# Substitutions in a minibinder against Ssed_4252

A phenylalanine on a β-strand, next to a helix, marked the modelled binding site on the bacterial UPF0102 protein Ssed_4252. The binder was a 75-residue miniprotein.

Target sequence: MMDNNEPISAEHGQAGENLAMNYLLEQGLTFIERNVRFKFGEIDLVMKNGKEWIFVEVKYRSKSQYGGAINALSSGQIKRLRRAAEHYMQLNNIDAICRFDLIAVDAGQIQWLPNAF

Starting binder: HNPGFRFEVREAERLSERRVRVAFYDHRAGQRMAAELPIDDPRGMAGIMRRAVPDVSDQDLRDLRRQARELLAQQ

Here is the predicted structure of the unmutated complex.
């Protein structure tokens, strides 16, 4: 395995995801899974609050001219996340309420947007 | 008191045959954590824990699992 060929973007994205995960853990959420990947979409974090399933998108923003991370989500990204979450729930036989949260990581700061979409 | 182990399990709640909610303190990170873990499937548990706690050791996982099972047995 060639260490010098590991994607730098994956390490930066993982650092942002770690900050997001730790923040949500401090808020009392329960960790289920992370980096769930399907051919048609992916889920950055799967968390729960009580019985509610929370699918989290983590957005790492270093350049924004339009008011923050929520404006950085395209409709395509939202559709892919929703499709990934539906498939995840089918595979795991989840028949429960779910929601979609956004965590924005801007210069090391966390902004948590529950029910962002 | 020095427990000699990284994770101190505070709560364990069986949710199904495959999922136990475990609330614990990570003495190395100085942080509380809760996770749903398949404690009866050591490989599955290890996979989940490594994604949340990348520097976790096999001994840490055995200790976490043992403590969770002890708490469940008391209920």
């Amino acid at each position: 395995m060639m260490d010098n060929n590991e994607p730098i973007s994956a390490e930066h994205g993982q650092a942002g995801e770690n900050l997001a995960m730790n923040y949500l853990l401090e808020q009392g959420l329960t960790f289920i899974e992370r980096n769930v990947r399907f051919k048609f979409g992916e889920i950055d974090l799967v968390m729960k609050n009580g019985k509610e399933w929370i699918f989290v998108e983590v957005k790492y923003r270093s350049k924004s001219q339009y008011g923050g991370a929520i404006n950085a989500l395209s409709s395509g990204q939202i559709k892919r996340l929703r499709r990934a979450a539906e498939h995840y729930m089918q595979l795991n036989n989840i028949d429960a309420i779910c929601r979609f949260d956004l965590i924005a990581v801007d210069a090391g700061q966390i902004q948590w947007l529950p029910n962002a979409f | 008191h020095n427990p000699g182990f990284r994770f101190e399990v505070r709560e364990a709640e069986r949710l199904s045959e495959r999922r136990v909610r475990v609330a614990f303190y990570d003495h190395r990170a100085g942080q509380r954590m809760a996770a749903e873990l398949p404690i009866d499937d050591p490989r599955g548990m290890a996979g989940i824990m490594r994604r949340a706690v990348p520097d976790v050791s096999d001994q840490d996982l055995r200790d976490l699992r043992r403590q969770a099972r002890e708490l469940l047995a008391q209920q």

All structures were predicted, and every effect came from comparing computed interface scores rather than from measurement.

At the start, Ala34 and Glu36 in the binder's third strand formed backbone hydrogen bonds with that phenylalanine, target Phe31. Binder Met33, Ile48 and Ala52 packed against it, while binder Gln31 and Arg51 reached target Asn22 and Arg34, respectively. Each design was made from the best one so far, called the template.

## Q31H/E36Y

This design was far inferior to the start by the score. In the third strand, binder Gln31 had hydrogen-bonded to the backbone of target Asn22, while Glu36 lay against target Ile32 and formed a salt bridge with Lys48. The variant could not be placed reliably. Losing the charge pair may have mattered, but neither substitution was tested alone.

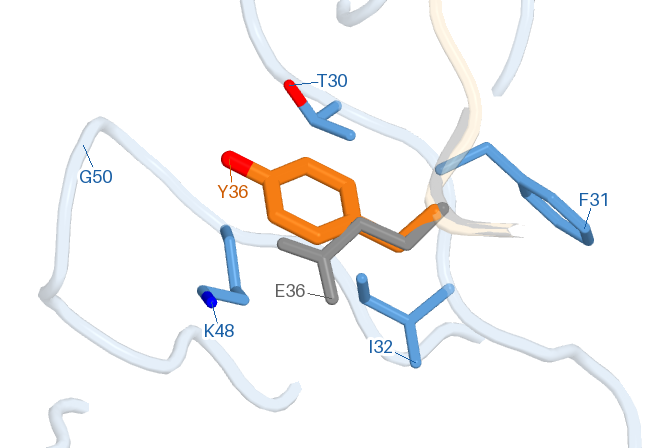
E36Y laid onto the template's pose, with the old side chain gray, the new one orange, and target residues including Phe31, Ile32 and Lys48 blue. Only one of the repeated predictions is pictured each time, with dashes for its possible hydrogen bonds; the description keeps to bonds found in a majority of the models.

## I48T

Threonine at this helix position made binding more likely, by the model, and the design became the template. Like isoleucine, the smaller, more polar threonine rested on target Phe31. Elsewhere, binder Arg32 gained a hydrogen bond to the backbone of target Glu26. The local contacts did not explain the improvement.

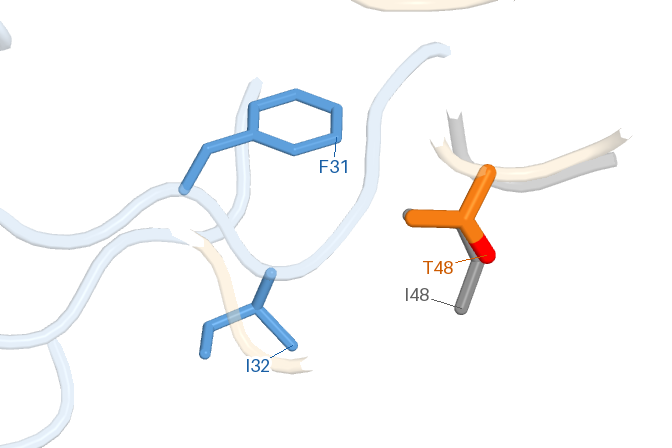
I48T beside target Phe31 and Ile32.

## R32Y

R32Y was expected to hurt badly. Binder Arg32, in the third strand, had bonded to the backbone of target Glu26, and with tyrosine no dependable binding arrangement emerged. A rigid ring probably could not reproduce the reach of arginine's flexible hydrogen-bond donor.

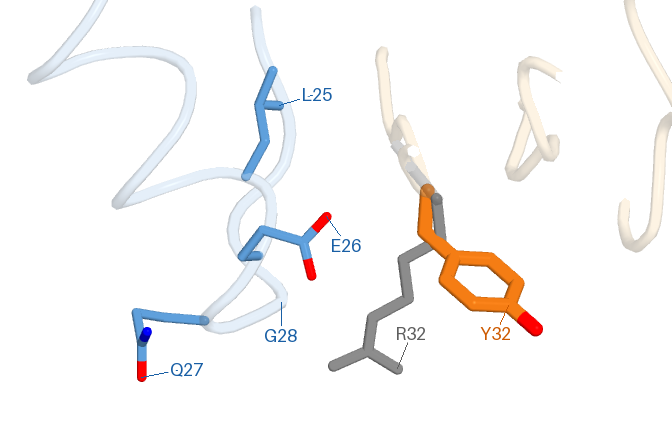
R32Y superimposed on the template's pose near target Leu25, Glu26 and Gln27.

## L15G

By the model, glycine here made binding far less likely. Binder Leu15, in the first strand, had only grazed target Lys48, yet the variant had no trustworthy placement. Glycine favors strands poorly, so the damage may have been to the binder's own fold.

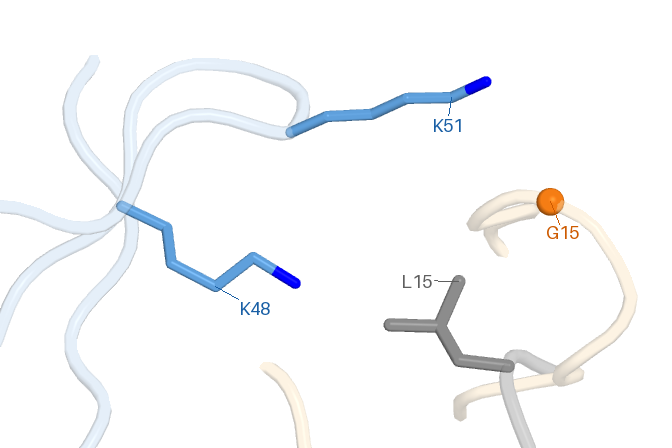
L15G laid onto the template's pose near target Lys48 and Lys51.

## A35S/R51L

The score rated this pair far inferior. Binder Ala35, in the third strand, had touched target Phe31, and Arg51, in the helix, had packed against and hydrogen-bonded with target Arg34. The new complex was too uncertain to read. Either a hydroxyl beside the aromatic ring or the loss of arginine's long side chain could have been responsible.

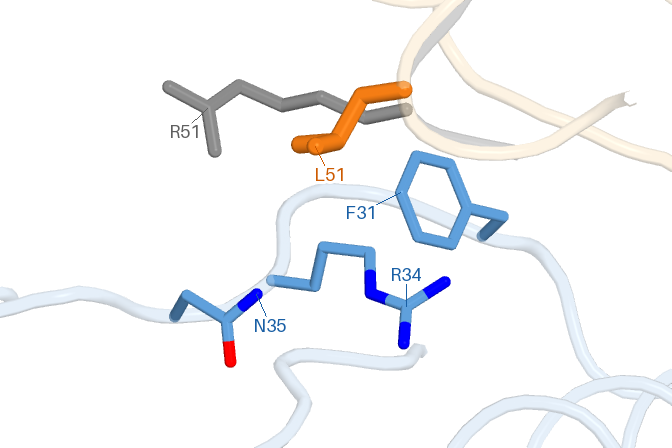
R51L overlaid on the template's pose with target Phe31, Arg34 and Asn35.

## R19Q/R32Q

Together, the two glutamines were expected to hurt. Binder Arg19, in the second strand, had brushed target Ile32 and Trp53, whereas Gln19 made no lasting contact. Binder Gln32 lost arginine's bond to the target Glu26 backbone and only skimmed Leu25. This fitted a preference for arginine at position 32, without isolating it.

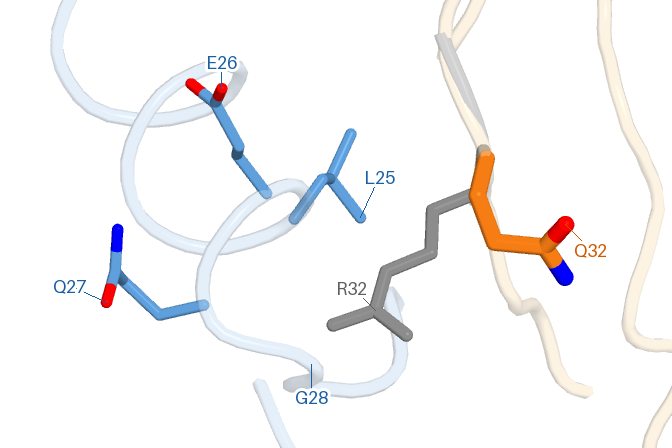
R32Q near target Leu25, Glu26 and Gly28.

## R21K

With lysine at position 21, the design was far less likely to bind, by the model. Binder Arg21 had hydrogen-bonded from the second strand to target Thr30, and the variant found no convincing position. Since the positive charge was kept, arginine's length or its branched hydrogen-bonding group probably mattered.

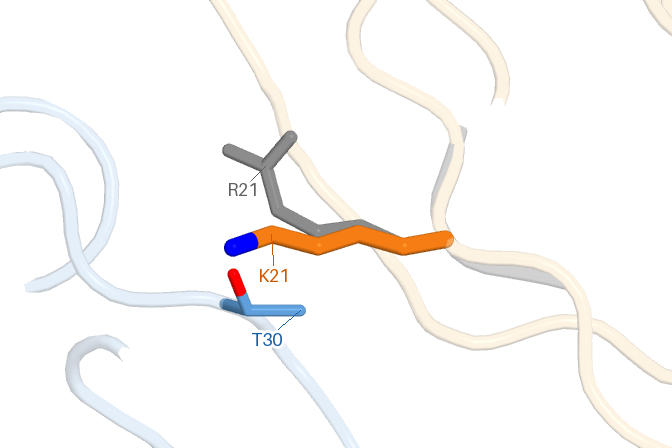
R21K laid onto the template's pose beside target Thr30.

## Q31R/A52L

This pair was superior by the score and joined I48T in the template. In the binder's helix, Ala52 had reached only target Phe31, while Leu52 also covered Met21 and Leu25. Binder Arg31 traded glutamine's bond to the target Asn22 backbone for packing on that residue and a salt bridge with Glu26, and binder Arg32 lost its bond to Glu26. Fuller coverage of the hydrophobic patch was a plausible cause, though the salt bridge could also have contributed.

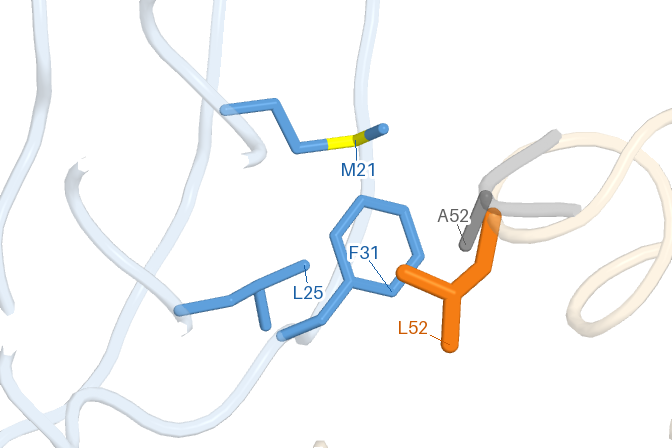
A52L with target Met21, Leu25 and Phe31.

## A35E/L52M

Binding became far less likely with this pair, by the model. Binder Ala35 and Leu52 had both contacted target Phe31, and their replacements yielded no credible complex. Methionine stayed hydrophobic, so a charge beside the ring seemed the likelier problem, although the two effects were not separated.

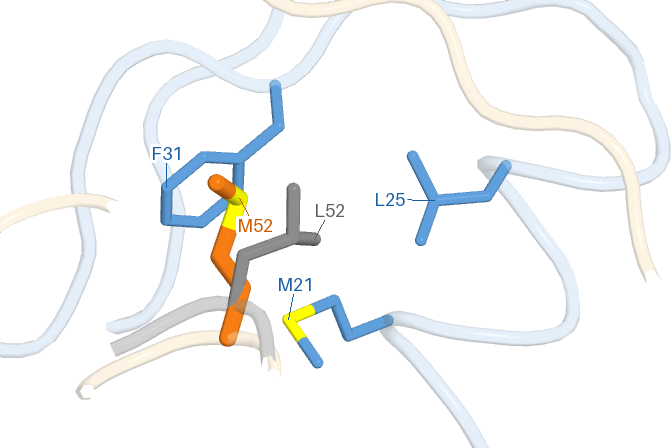
L52M overlaid on the template's pose with target Met21, Leu25 and Phe31.

## T48V

Valine left the score essentially level, and the template kept threonine. These similarly shaped side chains both lay against target Phe31 from the binder's helix, suggesting that the hydroxyl was dispensable.

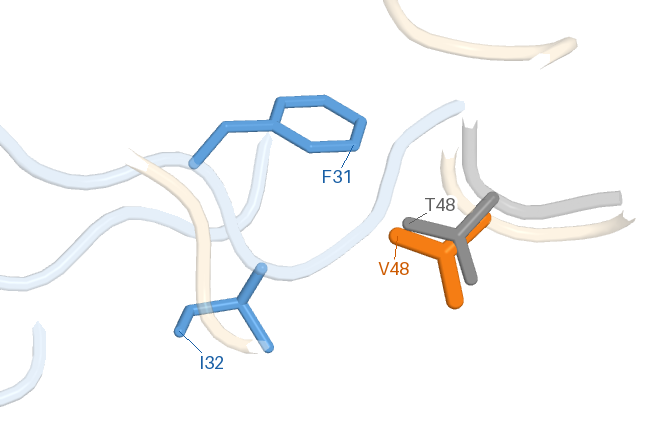
T48V next to target Phe31 and Ile32.

## F5E/R31Q

These substitutions were expected to help, and both were carried forward. Binder position 5, in a loop, had no persistent target contact before or after. The restored Gln31 gave up the salt bridge but packed against target Asn22 and Glu26, hydrogen-bonding to both. Binder Arg32 re-engaged Glu26, while Met33 and Leu52 eased off target Leu25. The richer polar network may have explained the gain, but an indirect effect of Glu5 remained possible.

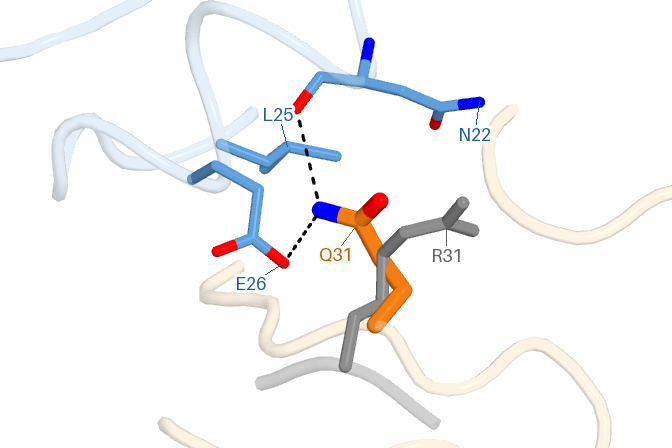
R31Q with target Asn22, Leu25 and Glu26.

## A35L

Leucine was inferior to alanine by the score. Binder Ala35 had sat against target Phe31, whereas Leu35 made only glancing contact with Thr30 and Phe31. Binder Arg32 gained contacts with target Leu25 and Gly28, but Arg21 lost its bond to Thr30, and Phe31 lost both its backbone bond with binder Glu36 and its packing with Thr48. The extra bulk probably pried the paired strands apart.

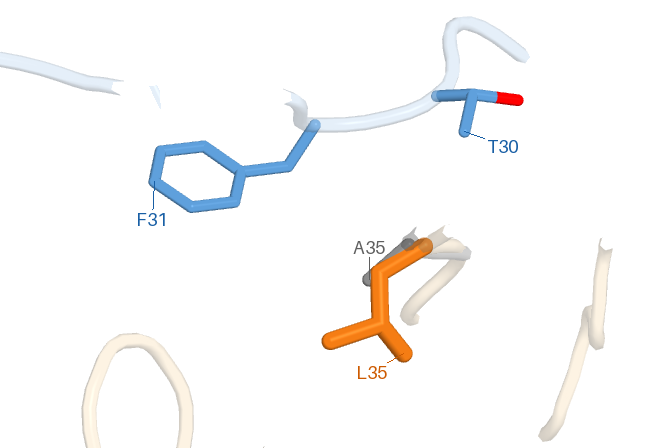
A35L beside target Thr30 and Phe31.

## T48I/L52I

By the model, this design was about as likely to bind as the template, which was retained. Both helix positions still met target Phe31, but Ile52 no longer reached Met21. Binder Gln31 also lost its bond to target Glu26, and Ala35 its contact with Phe31. The contacts left unclear why these losses cost so little.

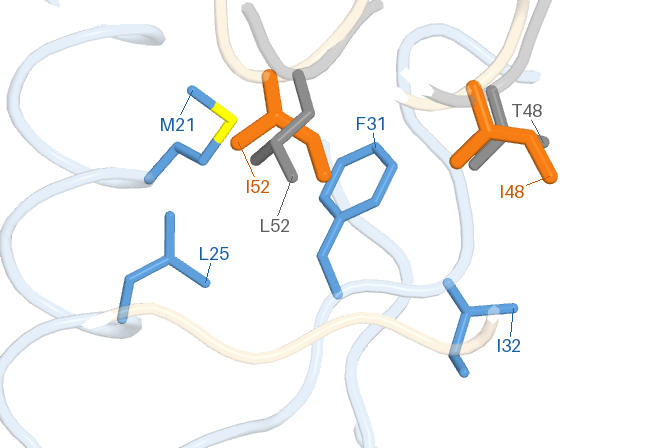
T48I/L52I with target Met21, Leu25, Phe31 and Ile32.

## M33Q

Glutamine at this third-strand position was expected to hurt. Binder Met33 had lightly touched target Leu25, and Gln33 held no stable contact. Neighboring Gln31 and Arg32 each lost a hydrogen bond to target Glu26, and Arg32 also lost its packing there. Methionine may have steadied this stretch against the target's helix.

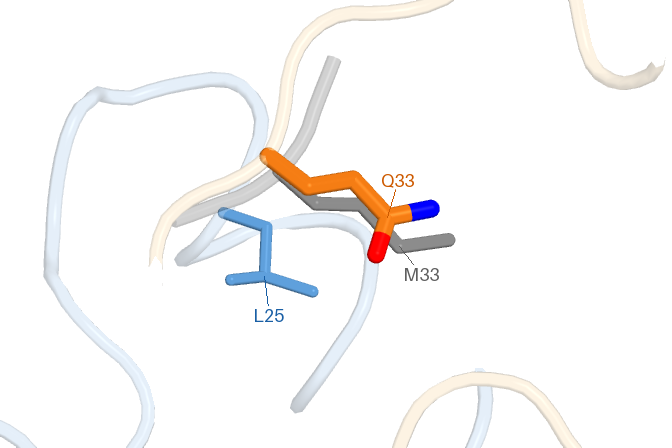
M33Q near target Leu25.

## R21N/L52A

Shortening both side chains gave a design far inferior by the score. Binder Arg21 had bonded to target Thr30, and Leu52 had covered Met21 and Phe31, but the variant's placement was unresolved. Earlier templates had docked with Ala52, which cast more suspicion on the loss of arginine.

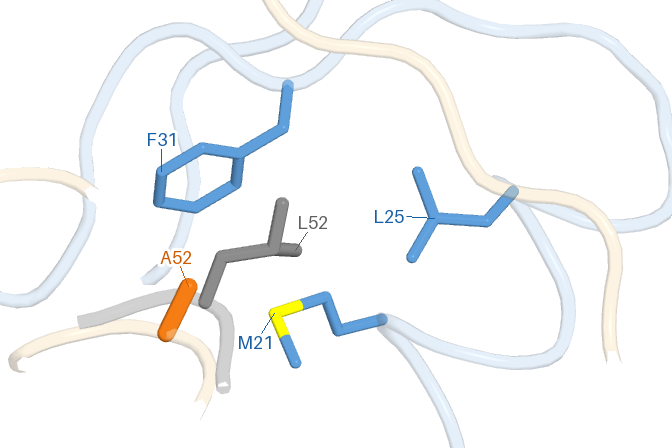
L52A laid onto the template's pose with target Met21, Leu25 and Phe31.

## A35W/E36D

This third-strand pair was expected to hurt severely. No reliable complex remained to show what became of binder Ala35's contact with target Phe31, or Glu36's with Ile32 and Lys48. Tryptophan probably crowded the strand pairing, and the shorter aspartate may have reached the lysine less well.

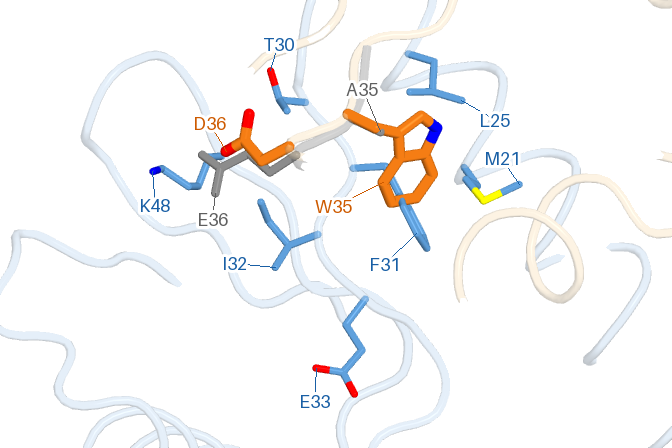
A35W/E36D superimposed on the template's pose near target Leu25, Phe31, Ile32 and Lys48.

## R32H/E36Y

The model judged this design far less likely to bind. Binder Arg32 had packed against and hydrogen-bonded to target Glu26, and Glu36 had paired with Lys48. With rings replacing both flexible, charged side chains, the binder could not be docked with confidence. Either loss might have been enough.

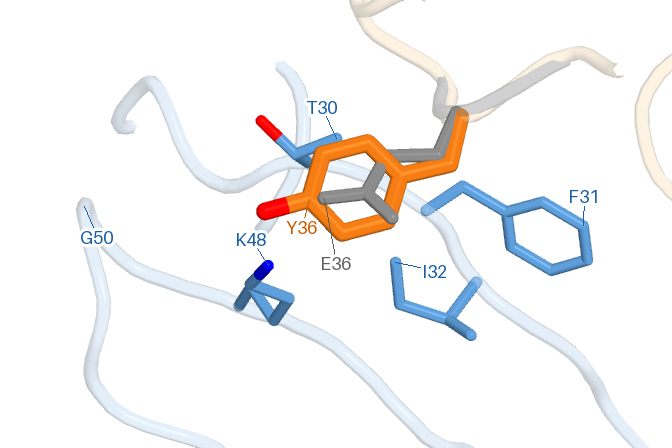
E36Y overlaid on the template's pose with target Phe31, Ile32 and Lys48.

## The best design: F5E/I48T/A52L

The template produced by F5E/R31Q was the best overall, far superior to the start by the score, with a confidently predicted interface. Position 31 had returned to its original glutamine.

Final binder: HNPGERFEVREAERLSERRVRVAFYDHRAGQRMAAELPIDDPRGMAGTMRRLVPDVSDQDLRDLRRQARELLAQQ

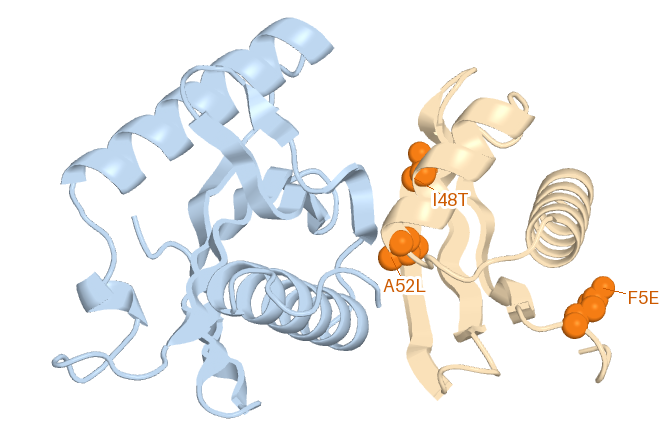
The final complex, with the target pale blue, the binder pale orange and the F5E/I48T/A52L side chains as orange spheres.

## What the target wanted

The predictions favored a binder strand paired with target Phe31 through the backbones of Ala34 and Glu36, with a small alanine between them at position 35. From the binder's helix, position 48 accepted threonine or valine against that ring, and leucine at 52 extended the packing to target Met21. Isoleucine at both positions was also tolerated.

Around this core, the favored side chains were long and polar: binder Glu36 for target Lys48, Arg21 for Thr30, Gln31 for Asn22 and Glu26, Arg32 for Glu26, and Arg51 for Arg34. Of these, only Arg21 and Arg32 were tested by single substitutions.

The predictions argued against bulk at binder position 35, lysine at 21, tyrosine at 32, glutamine in place of Met33 and glycine in place of Leu15. Polar residues at 35 and replacements for Glu36 were also disfavored, though only ever alongside another substitution.